Researcher: What surface does the binder cover? The target is a retrotransposon Copia-like N-terminal domain-containing protein from Penicillium, and the binder is a nanobody.

Target: MDSESGHPKLIRTNYHSWRLDAEVQLIGIGALGIVEGTEPVPEIPITTRAAEITTYTQSVKDYRQAREKAIQWIWNHIHSDFHSIVAAVRRDPRDMWLELERRLDAVCPFHYDYNWINDELPEG

Starting nanobody: EVKLVESGGGLVQPGGSLRLSCAASGSSVILYEMGWYRQTPGKQRDLVADIFIFGVITYGDSVKGRFTISRDNTKNTVYLQMNSLKPEDTAVYYCYGMDVRVYDYWGQGTQVTVSS

Predicted starting complex, target first:
């Protein structure tokens, strides 16, 4: 099932190809580092100098925008059966990304749970 | 989880004053930006005043010179002193905060009504 962007939505049976496409698209919108946890959170400057605060404020805006783009992209490119699952992780795009990996990548070691494989995945 | 609790709203005559307070409670989360936004029905939330943990302040144009924001970092509390109130200041005032992970927190809002 395709999204409006022409990329297929995530279903139970296409995780690996979906993830490859997702990584390319997230690079294109500047959000891959957000979902992989490699984008540094802007550090609070230890200063009262206005120019440094202005630079920090811009970094915060950019970080927030990338996070919002990641959330929107993931939400719009997963089948609706997965929406309750990712909403449950408080709409943090890294947590969304990791939860999808845990549920759908049969070889993922980070969050593997035998009951998870058998009981709760949506059918594609 | 951080909760923001506003107080101090109410009804006041034009030209009067109000002082809003907003206390952050919950986990030991450092809020390095705190502030106030306001919203009238059918409009977007507008910045009223914003203050960073190290004291940098921004005011909305319509409130400069009349409103003063301050914060007490030891109490995780932000204050808004509103003087020379006008009917146009009537709105729901929302406390806002942002933590070091760039997560936003919003209060439930407090009504300010300026009416003769």
């Amino acid at each position: 099932m395709d999204s409006e962007s022409g990329h297929p939505k995530l279903i139970r049976t296409n995780y690996h190809s979906w993830r490859l496409d997702a990584e390319v698209q997230l690079i294109g919108i500047g959000a891959l580092g957000i979902v992989e946890g490699t984008e540094p959170v802007p550090e609070i400057p230890i200063t009262t100098r206005a120019a440094e605060i202005t630079t920090y404020t811009q970094s915060v805006k950019d970080y927030r925008q990338a996070r919002e783009k990641a959330i929107q992209w993931i939400w719009n490119h997963i089948h609706s059966d997965f929406h309750s699952i990712v909403a449950a992780v408080r709409r943090d795009p890294r947590d969304m990304w990791l939860e999808l990996e845990r549920r759908l990548d049969a070889v993922c070691p980070f969050h593997y749970d035998y009951n998870w494989i058998n009981d709760e995945l949506p059918e594609g | 989880e951080v909760k923001l609790v506003e107080s101090g709203g109410g009804l006041v005559q034009p030209g009067g004053s109000l002082r809003l307070s907003c206390a952050a409670s919950g986990s030991s989360v450092i809020l390095y930006e705190m502030g106030w936004y306001r919203q009238t029905p059918g409009k977007q939330r507008d910045l009223v005043a914003d203050i960073f943990i190290f004291g940098v302040i921004t005011y909305g144009d319509s409130v400069k010179g009349r409103f003063t924001i301050s914060r007490d970092n030891t109490k995780n509390t932000v204050y808004l002193q509103m003087n020379s109130l006008k009917p146009e200041d009537t709105a729901v005032y929302y406390c806002y905060g942002m933590d070091v992970r760039v997560y936003d927190y919003w209060g439930q809002g407090t009504q300010v009504t300026v009416s003769s």

Modeller: The site spans a helix, the largely nonpolar loop before it, and a separate loop carrying R91 and D92. The helix runs from hydrophobic I53, Y56 and V60 to positively charged R64 and R67. Every structure and binding outcome here is computed, not measured. Numbering is sequential along each chain, without an antibody scheme. The starting nanobody has no reliably predicted pose.

Researcher: What does M98F+Y103Q+D104N do in CDR3, the nanobody's third binding loop?

Modeller: Predicted binding is reduced. The swaps add one aromatic ring, remove another and neutralize an acid. Neither design is placed reliably, so contacts cannot explain the loss.

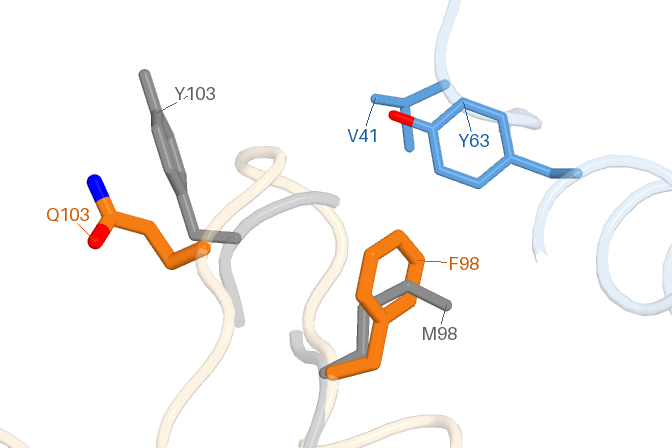
M98F+Y103Q near target V41 and Y63, with the old binder laid onto the new pose, old side chains gray, new ones orange and target residues blue. Throughout, dashed lines are the polar contacts of just the one model drawn; a bond that most other predictions lack is treated as absent in the text.

Researcher: And Y32K+R101S?

Modeller: Computed binding goes down. CDR1 trades a ring for a positive charge while CDR3 loses one such charge. The pose stays uncertain, and the start remains the running best.

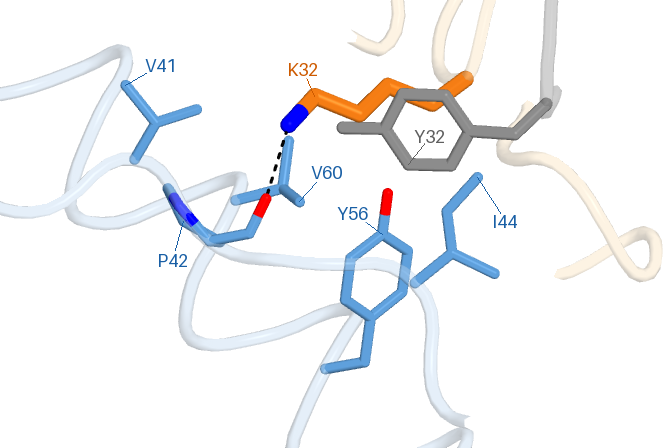
Y32K near target V41, P42, I44, Y56 and V60.

Researcher: What about Y96W+M98L in CDR3?

Modeller: It gives a predicted gain and becomes the running best. A credible pose appears, with binder L98 grazing target Y56, V60 and R64, while W96 makes no consistent contact. Branched leucine may suit that helix face better than flexible methionine, but the swaps come together, so neither earns sole credit.

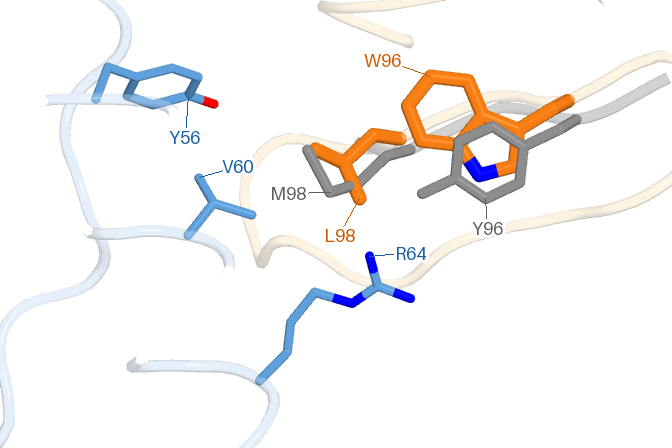
Y96W+M98L beside target Y56, V60 and R64.

Researcher: How does F52M+V102I+Y103E compare with that?

Modeller: It is a large predicted loss. In the running best, CDR2's F52 rests against target I44, I53 and Y56, and CDR3's V102 against target V60, Y63 and R64. Binder Y103 lies along target R67 and R91, hydrogen-bonding to the latter's backbone. Removing two rings and enlarging the valine could disturb all three patches, and no dependable pose remains.

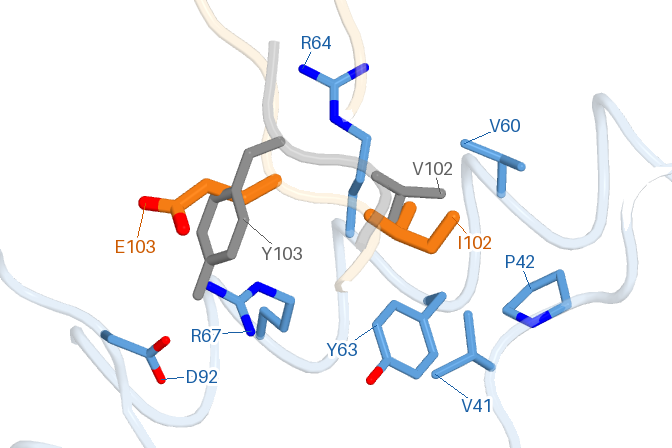
V102I+Y103E with target V60, Y63, R64, R67 and D92.

Researcher: What happens with L98F+R101Y?

Modeller: Computed binding goes down sharply, and the placement becomes uncertain. Binder R101 has a salt bridge to target D92 that tyrosine cannot form, and phenylalanine may crowd the helix where L98 only brushes it. Either could contribute.

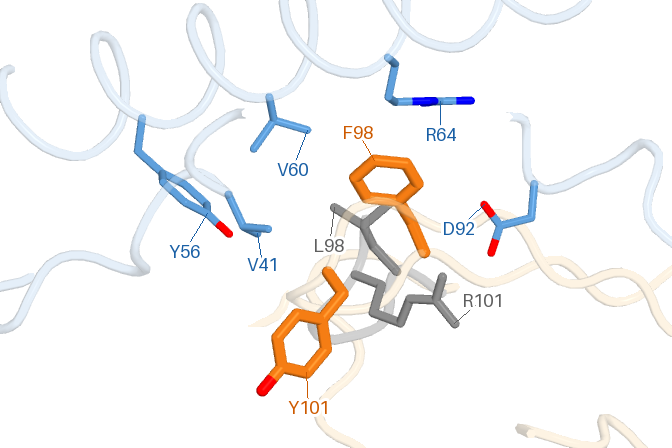
L98F+R101Y with target Y56, V60, R64 and D92.

Researcher: And V56M+D104E?

Modeller: Predicted binding is greatly reduced, with no trustworthy pose. Beforehand, CDR2's V56 touches target T48, while binder D104 forms salt bridges with target R64 and R91. Glutamate keeps the charge and methionine stays nonpolar, so extra length at one or both positions may be the problem.

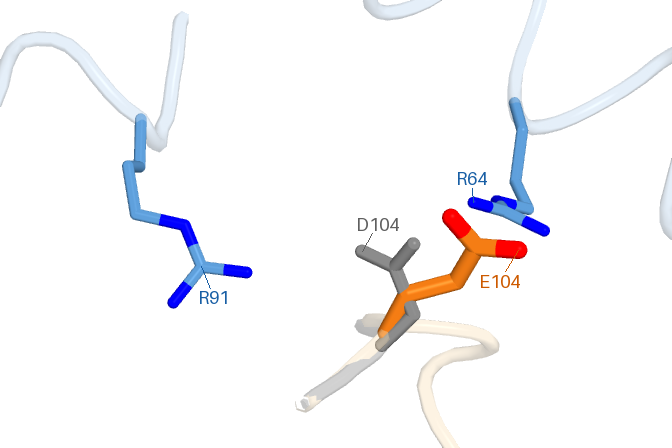
D104E laid onto the earlier design's pose, beside target R64 and R91.

Researcher: What does F54Y+Y103D give?

Modeller: A large predicted loss, and the pose is no longer clear. CDR2's F54, which touches target I46, gains only a hydroxyl, whereas binder Y103 loses its whole ring. An acid near target R67 and R91 sounds attractive, but aspartate offers little surface to lay against their long side chains.

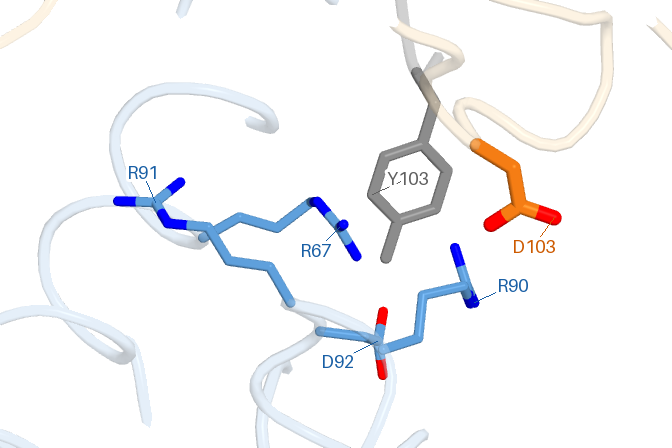
Y103D near target R67, R90, R91 and D92.

Researcher: And the candidate E33M+V56S+Y103D?

Modeller: Computed binding again falls steeply, without a reliable placement. Binder E33 only skims target Y56 beforehand, and serine offers less nonpolar surface than valine for target T48. This candidate shares Y103D with the previous one, which casts suspicion on that swap without isolating it.

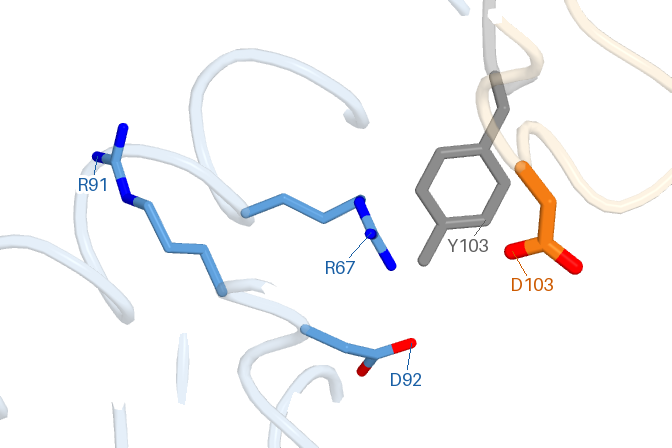
Y103D beside target R67, R91 and D92.

Researcher: How about Y32N+F54Y+V100T?

Modeller: Predicted binding is greatly improved, and all three swaps enter the running best. Binder Y54 now spreads across target I44, P45 and I46, where phenylalanine reaches only I46. The smaller N32 keeps CDR1's contact with target I44, and CDR3's T100 brushes target P42 as well as V41. Broader coverage of this loop is a plausible cause, though the credit cannot be divided. Since F54Y is tolerated here, Y103D looks the likelier reason for their earlier joint loss.

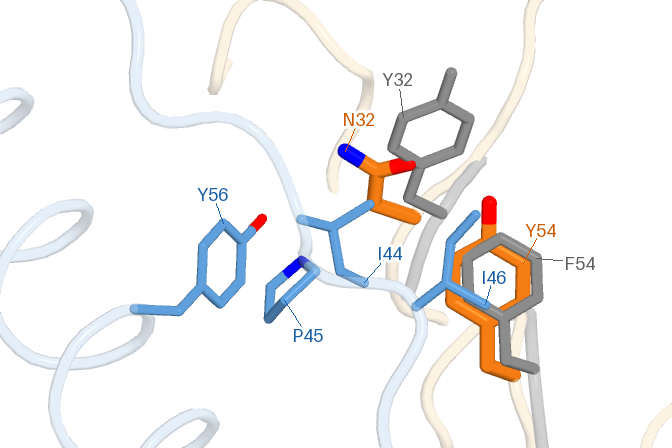
Y32N+F54Y with target I44, P45, I46 and Y56.

Researcher: From there, what does V56K+Y103V do?

Modeller: It brings a large predicted loss. Binder K56 keeps valine's contact with target I53 but loses T48. Binder Y103, which now lies against target R67 and hydrogen-bonds to D92, becomes a valine that hardly reaches R67. Binder R101 also loses its backbone hydrogen bond to R67, and a new contact between binder V102 and target P42 apparently cannot compensate.

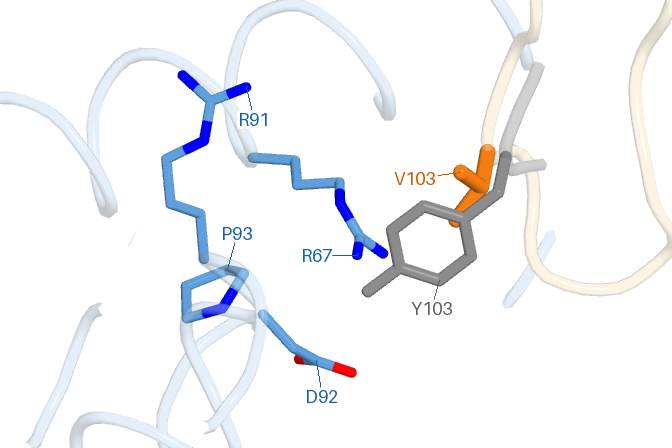
Y103V near target R67, R91, D92 and P93.

Researcher: And Y103F+D104T?

Modeller: Computed binding goes down a long way. Binder F103 still sits against target R67 and D92, but without a hydroxyl it loses the hydrogen bond to D92. T104 replaces the salt bridge to target R64 with a faint touch, and binder V102 leaves target V60. Keeping the ring seems insufficient when both polar links go.

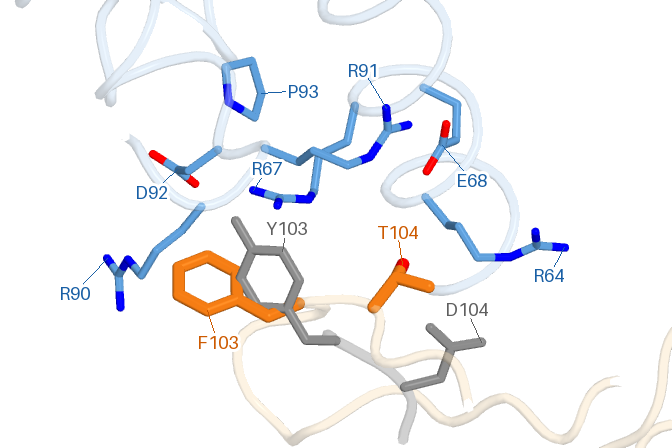
Y103F+D104T with target R64, R67, R91 and D92.

Researcher: What about E33Q+I53L+Y103Q?

Modeller: Predicted binding is reduced. The first two swaps preserve light contacts with target Y56 and I44, respectively. Binder Q103 hydrogen-bonds to target R67 and leans on R91, but gives up D92. As with Y103V, binder V102 gains target P42 while R101 loses its backbone bond to target R67, suggesting that the ring helps position CDR3.

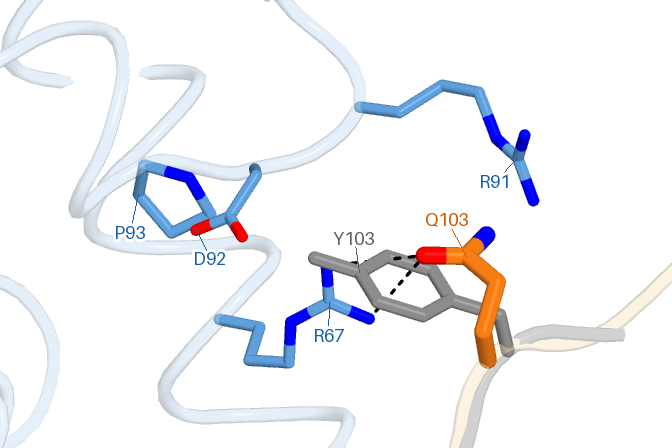
Y103Q beside target R67, R91, D92 and P93.

Researcher: How does F52Y+I53W+V102K fare?

Modeller: The predicted loss is large, and the pose becomes unreliable. Lysine puts a positive charge where binder V102 nestles among target V60, Y63 and R64, which could be repulsive. The CDR2 swaps also add a hydroxyl and bulk near target I44, so the cause is unresolved.

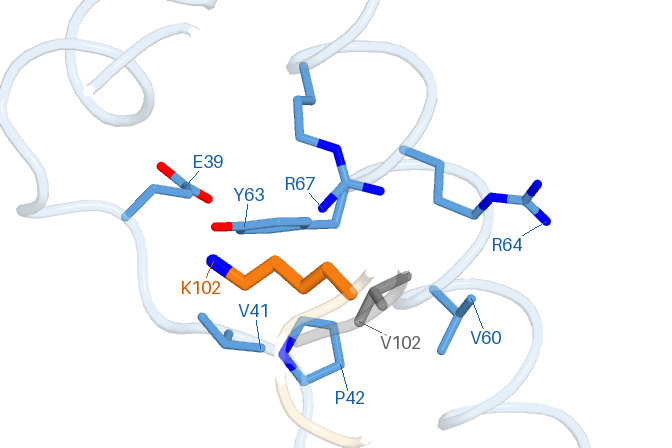
V102K laid onto the earlier design's pose, near target V60, Y63, R64 and R67.

Researcher: And N32D+I53V+D104E?

Modeller: Computed binding drops sharply, leaving no dependable pose. Binder N32, against target I44, becomes charged, and binder I53, which skims the same residue, shrinks. D104E lengthens the acid that pairs with target R64. Both candidates containing it fare badly, hinting that reach matters as well as charge.

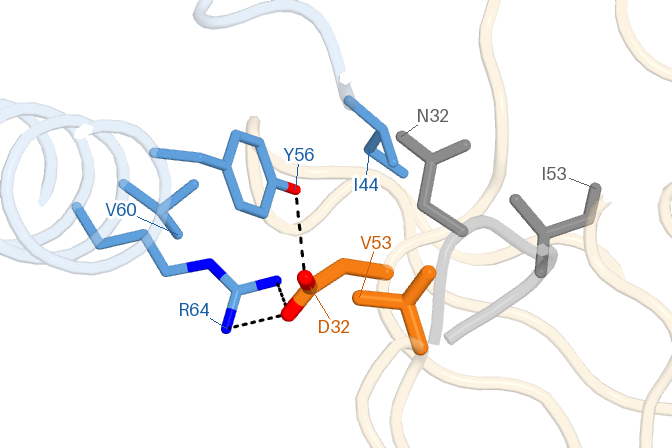
N32D+I53V with target I44, Y56, V60 and R64.

Researcher: What comes of N32V+L98A?

Modeller: A predicted loss. Binder V32 adds target Y56 to the I44 contact, but A98 loses leucine's hold on target R64, and the pose shifts. Binder F52 slides from target I53 and Y56 to T57 and V60, and binder Y54 leaves target I46. A new salt bridge from binder E33 to target R64 does not appear to repay the displaced packing.

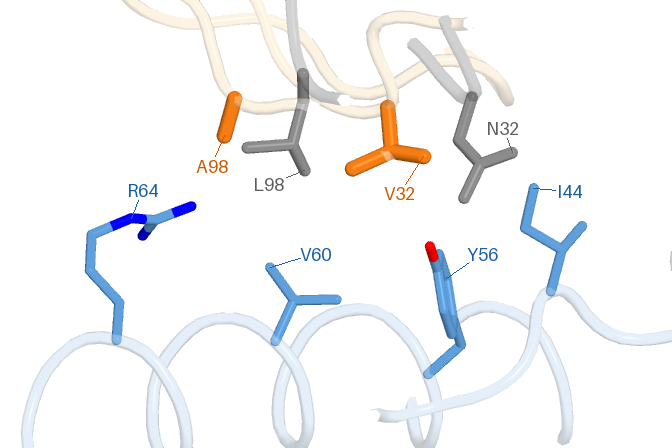
N32V+L98A near target I44, Y56, V60 and R64.

Researcher: And E33T+Y54A?

Modeller: Predicted binding is reduced. Alanine loses the ring's contacts with target I44, P45 and I46, while binder position 33 merely moves its light touch from target Y56 to I44. The missing ring is the likelier explanation.

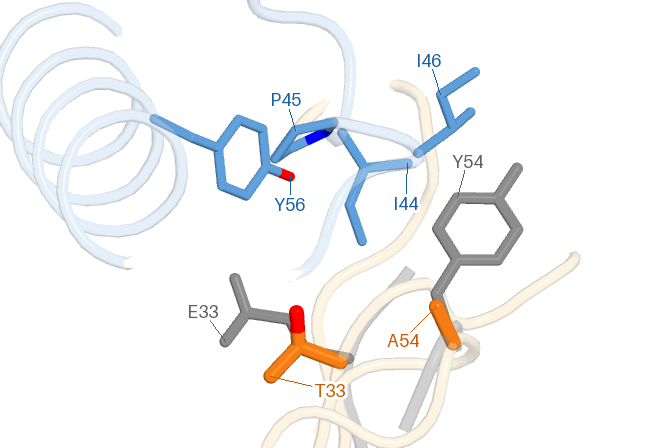
E33T+Y54A with target I44, P45, I46 and Y56.

Researcher: What does T58V+W96Y do?

Modeller: Computed binding goes up, making this the running best. Binder W96 only grazes target R64, whereas the restored tyrosine hydrogen-bonds to it, and binder V56 gains target A50. CDR2 position 58 makes no consistent contact either way, though an indirect effect is possible. This suggests that the earlier gain may not have depended on tryptophan.

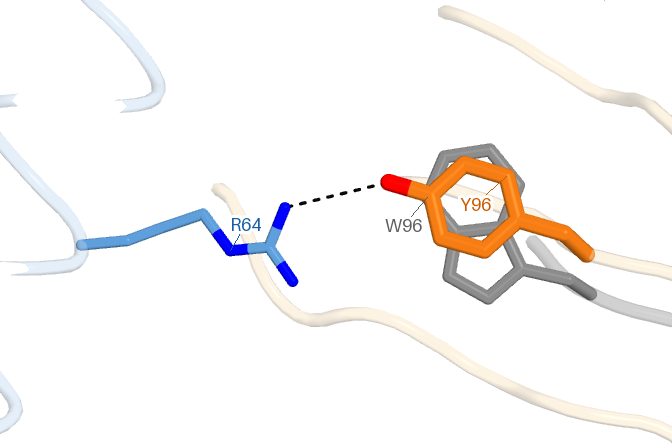
W96Y beside target R64.

Researcher: And L31I+E33S in CDR1?

Modeller: Predicted binding is essentially unchanged, so the running best stays. Neither position holds a steady contact before or after. Binder V102 gains target V41, while Y96 loses its hydrogen bond to target R64 and D104 its salt bridge to target R91, so those two links may be dispensable.

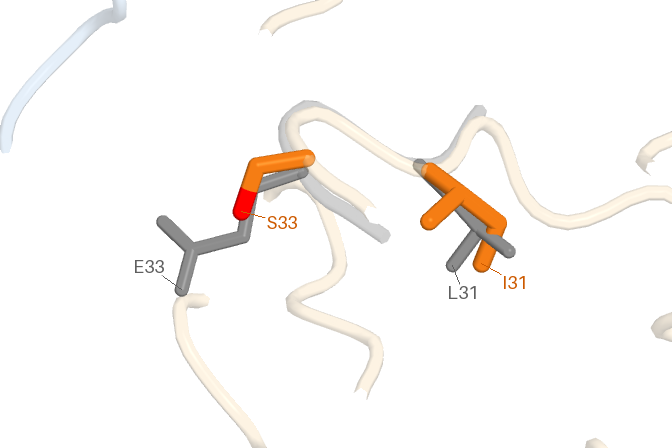
L31I+E33S, with no target residue close enough to be drawn.

Researcher: Which design is best overall?

Modeller: The one produced by T58V+W96Y, a large predicted gain over the start. Its net swaps are Y32N+F54Y+T58V+M98L+V100T, and its interface is modelled with confidence.

Final nanobody: EVKLVESGGGLVQPGGSLRLSCAASGSSVILNEMGWYRQTPGKQRDLVADIFIYGVIVYGDSVKGRFTISRDNTKNTVYLQMNSLKPEDTAVYYCYGLDTRVYDYWGQGTQVTVSS

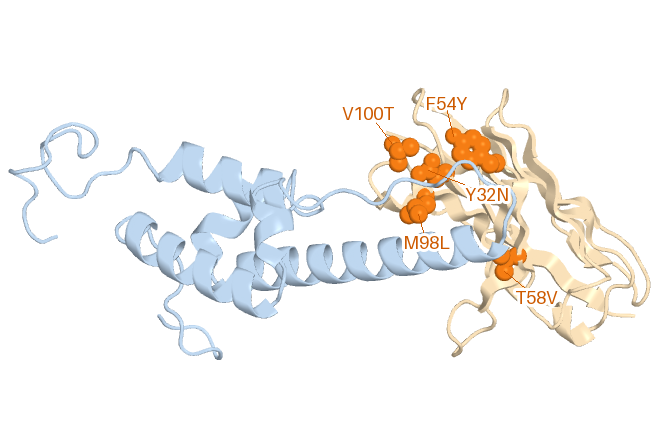
The whole final complex, with the target pale blue, the binder pale orange and side chains that differ from the start as orange spheres.

Researcher: So what does this target want from a binder?

Modeller: The predictions favor aromatic and nonpolar side chains in CDR2: F52 against target I44, I53 and Y56, Y54 over target P45 and I46, and compact V56 against target T48, A50 and I53. In CDR1, neutral N32 touches target I44 and hydrogen-bonds to target Y56.

In CDR3, they favor modest hydrophobic residues on the helix, L98 at target V60 and V102 at target V60 and Y63, with backbone hydrogen bonds from R101 and V102 to target R67. The target's arginines are met by tyrosine and a short acid: Y103 along R67 and R91, D104 between R64 and R91, and, less certainly needed, Y96 at R64.

They disfavor candidates that replace binder Y103, lengthen or neutralize D104, strip the ring from 52 or 54, put a charge at 32 or 102, or make 98 much larger or smaller. Because every candidate combines swaps, these preferences for individual positions remain inferences.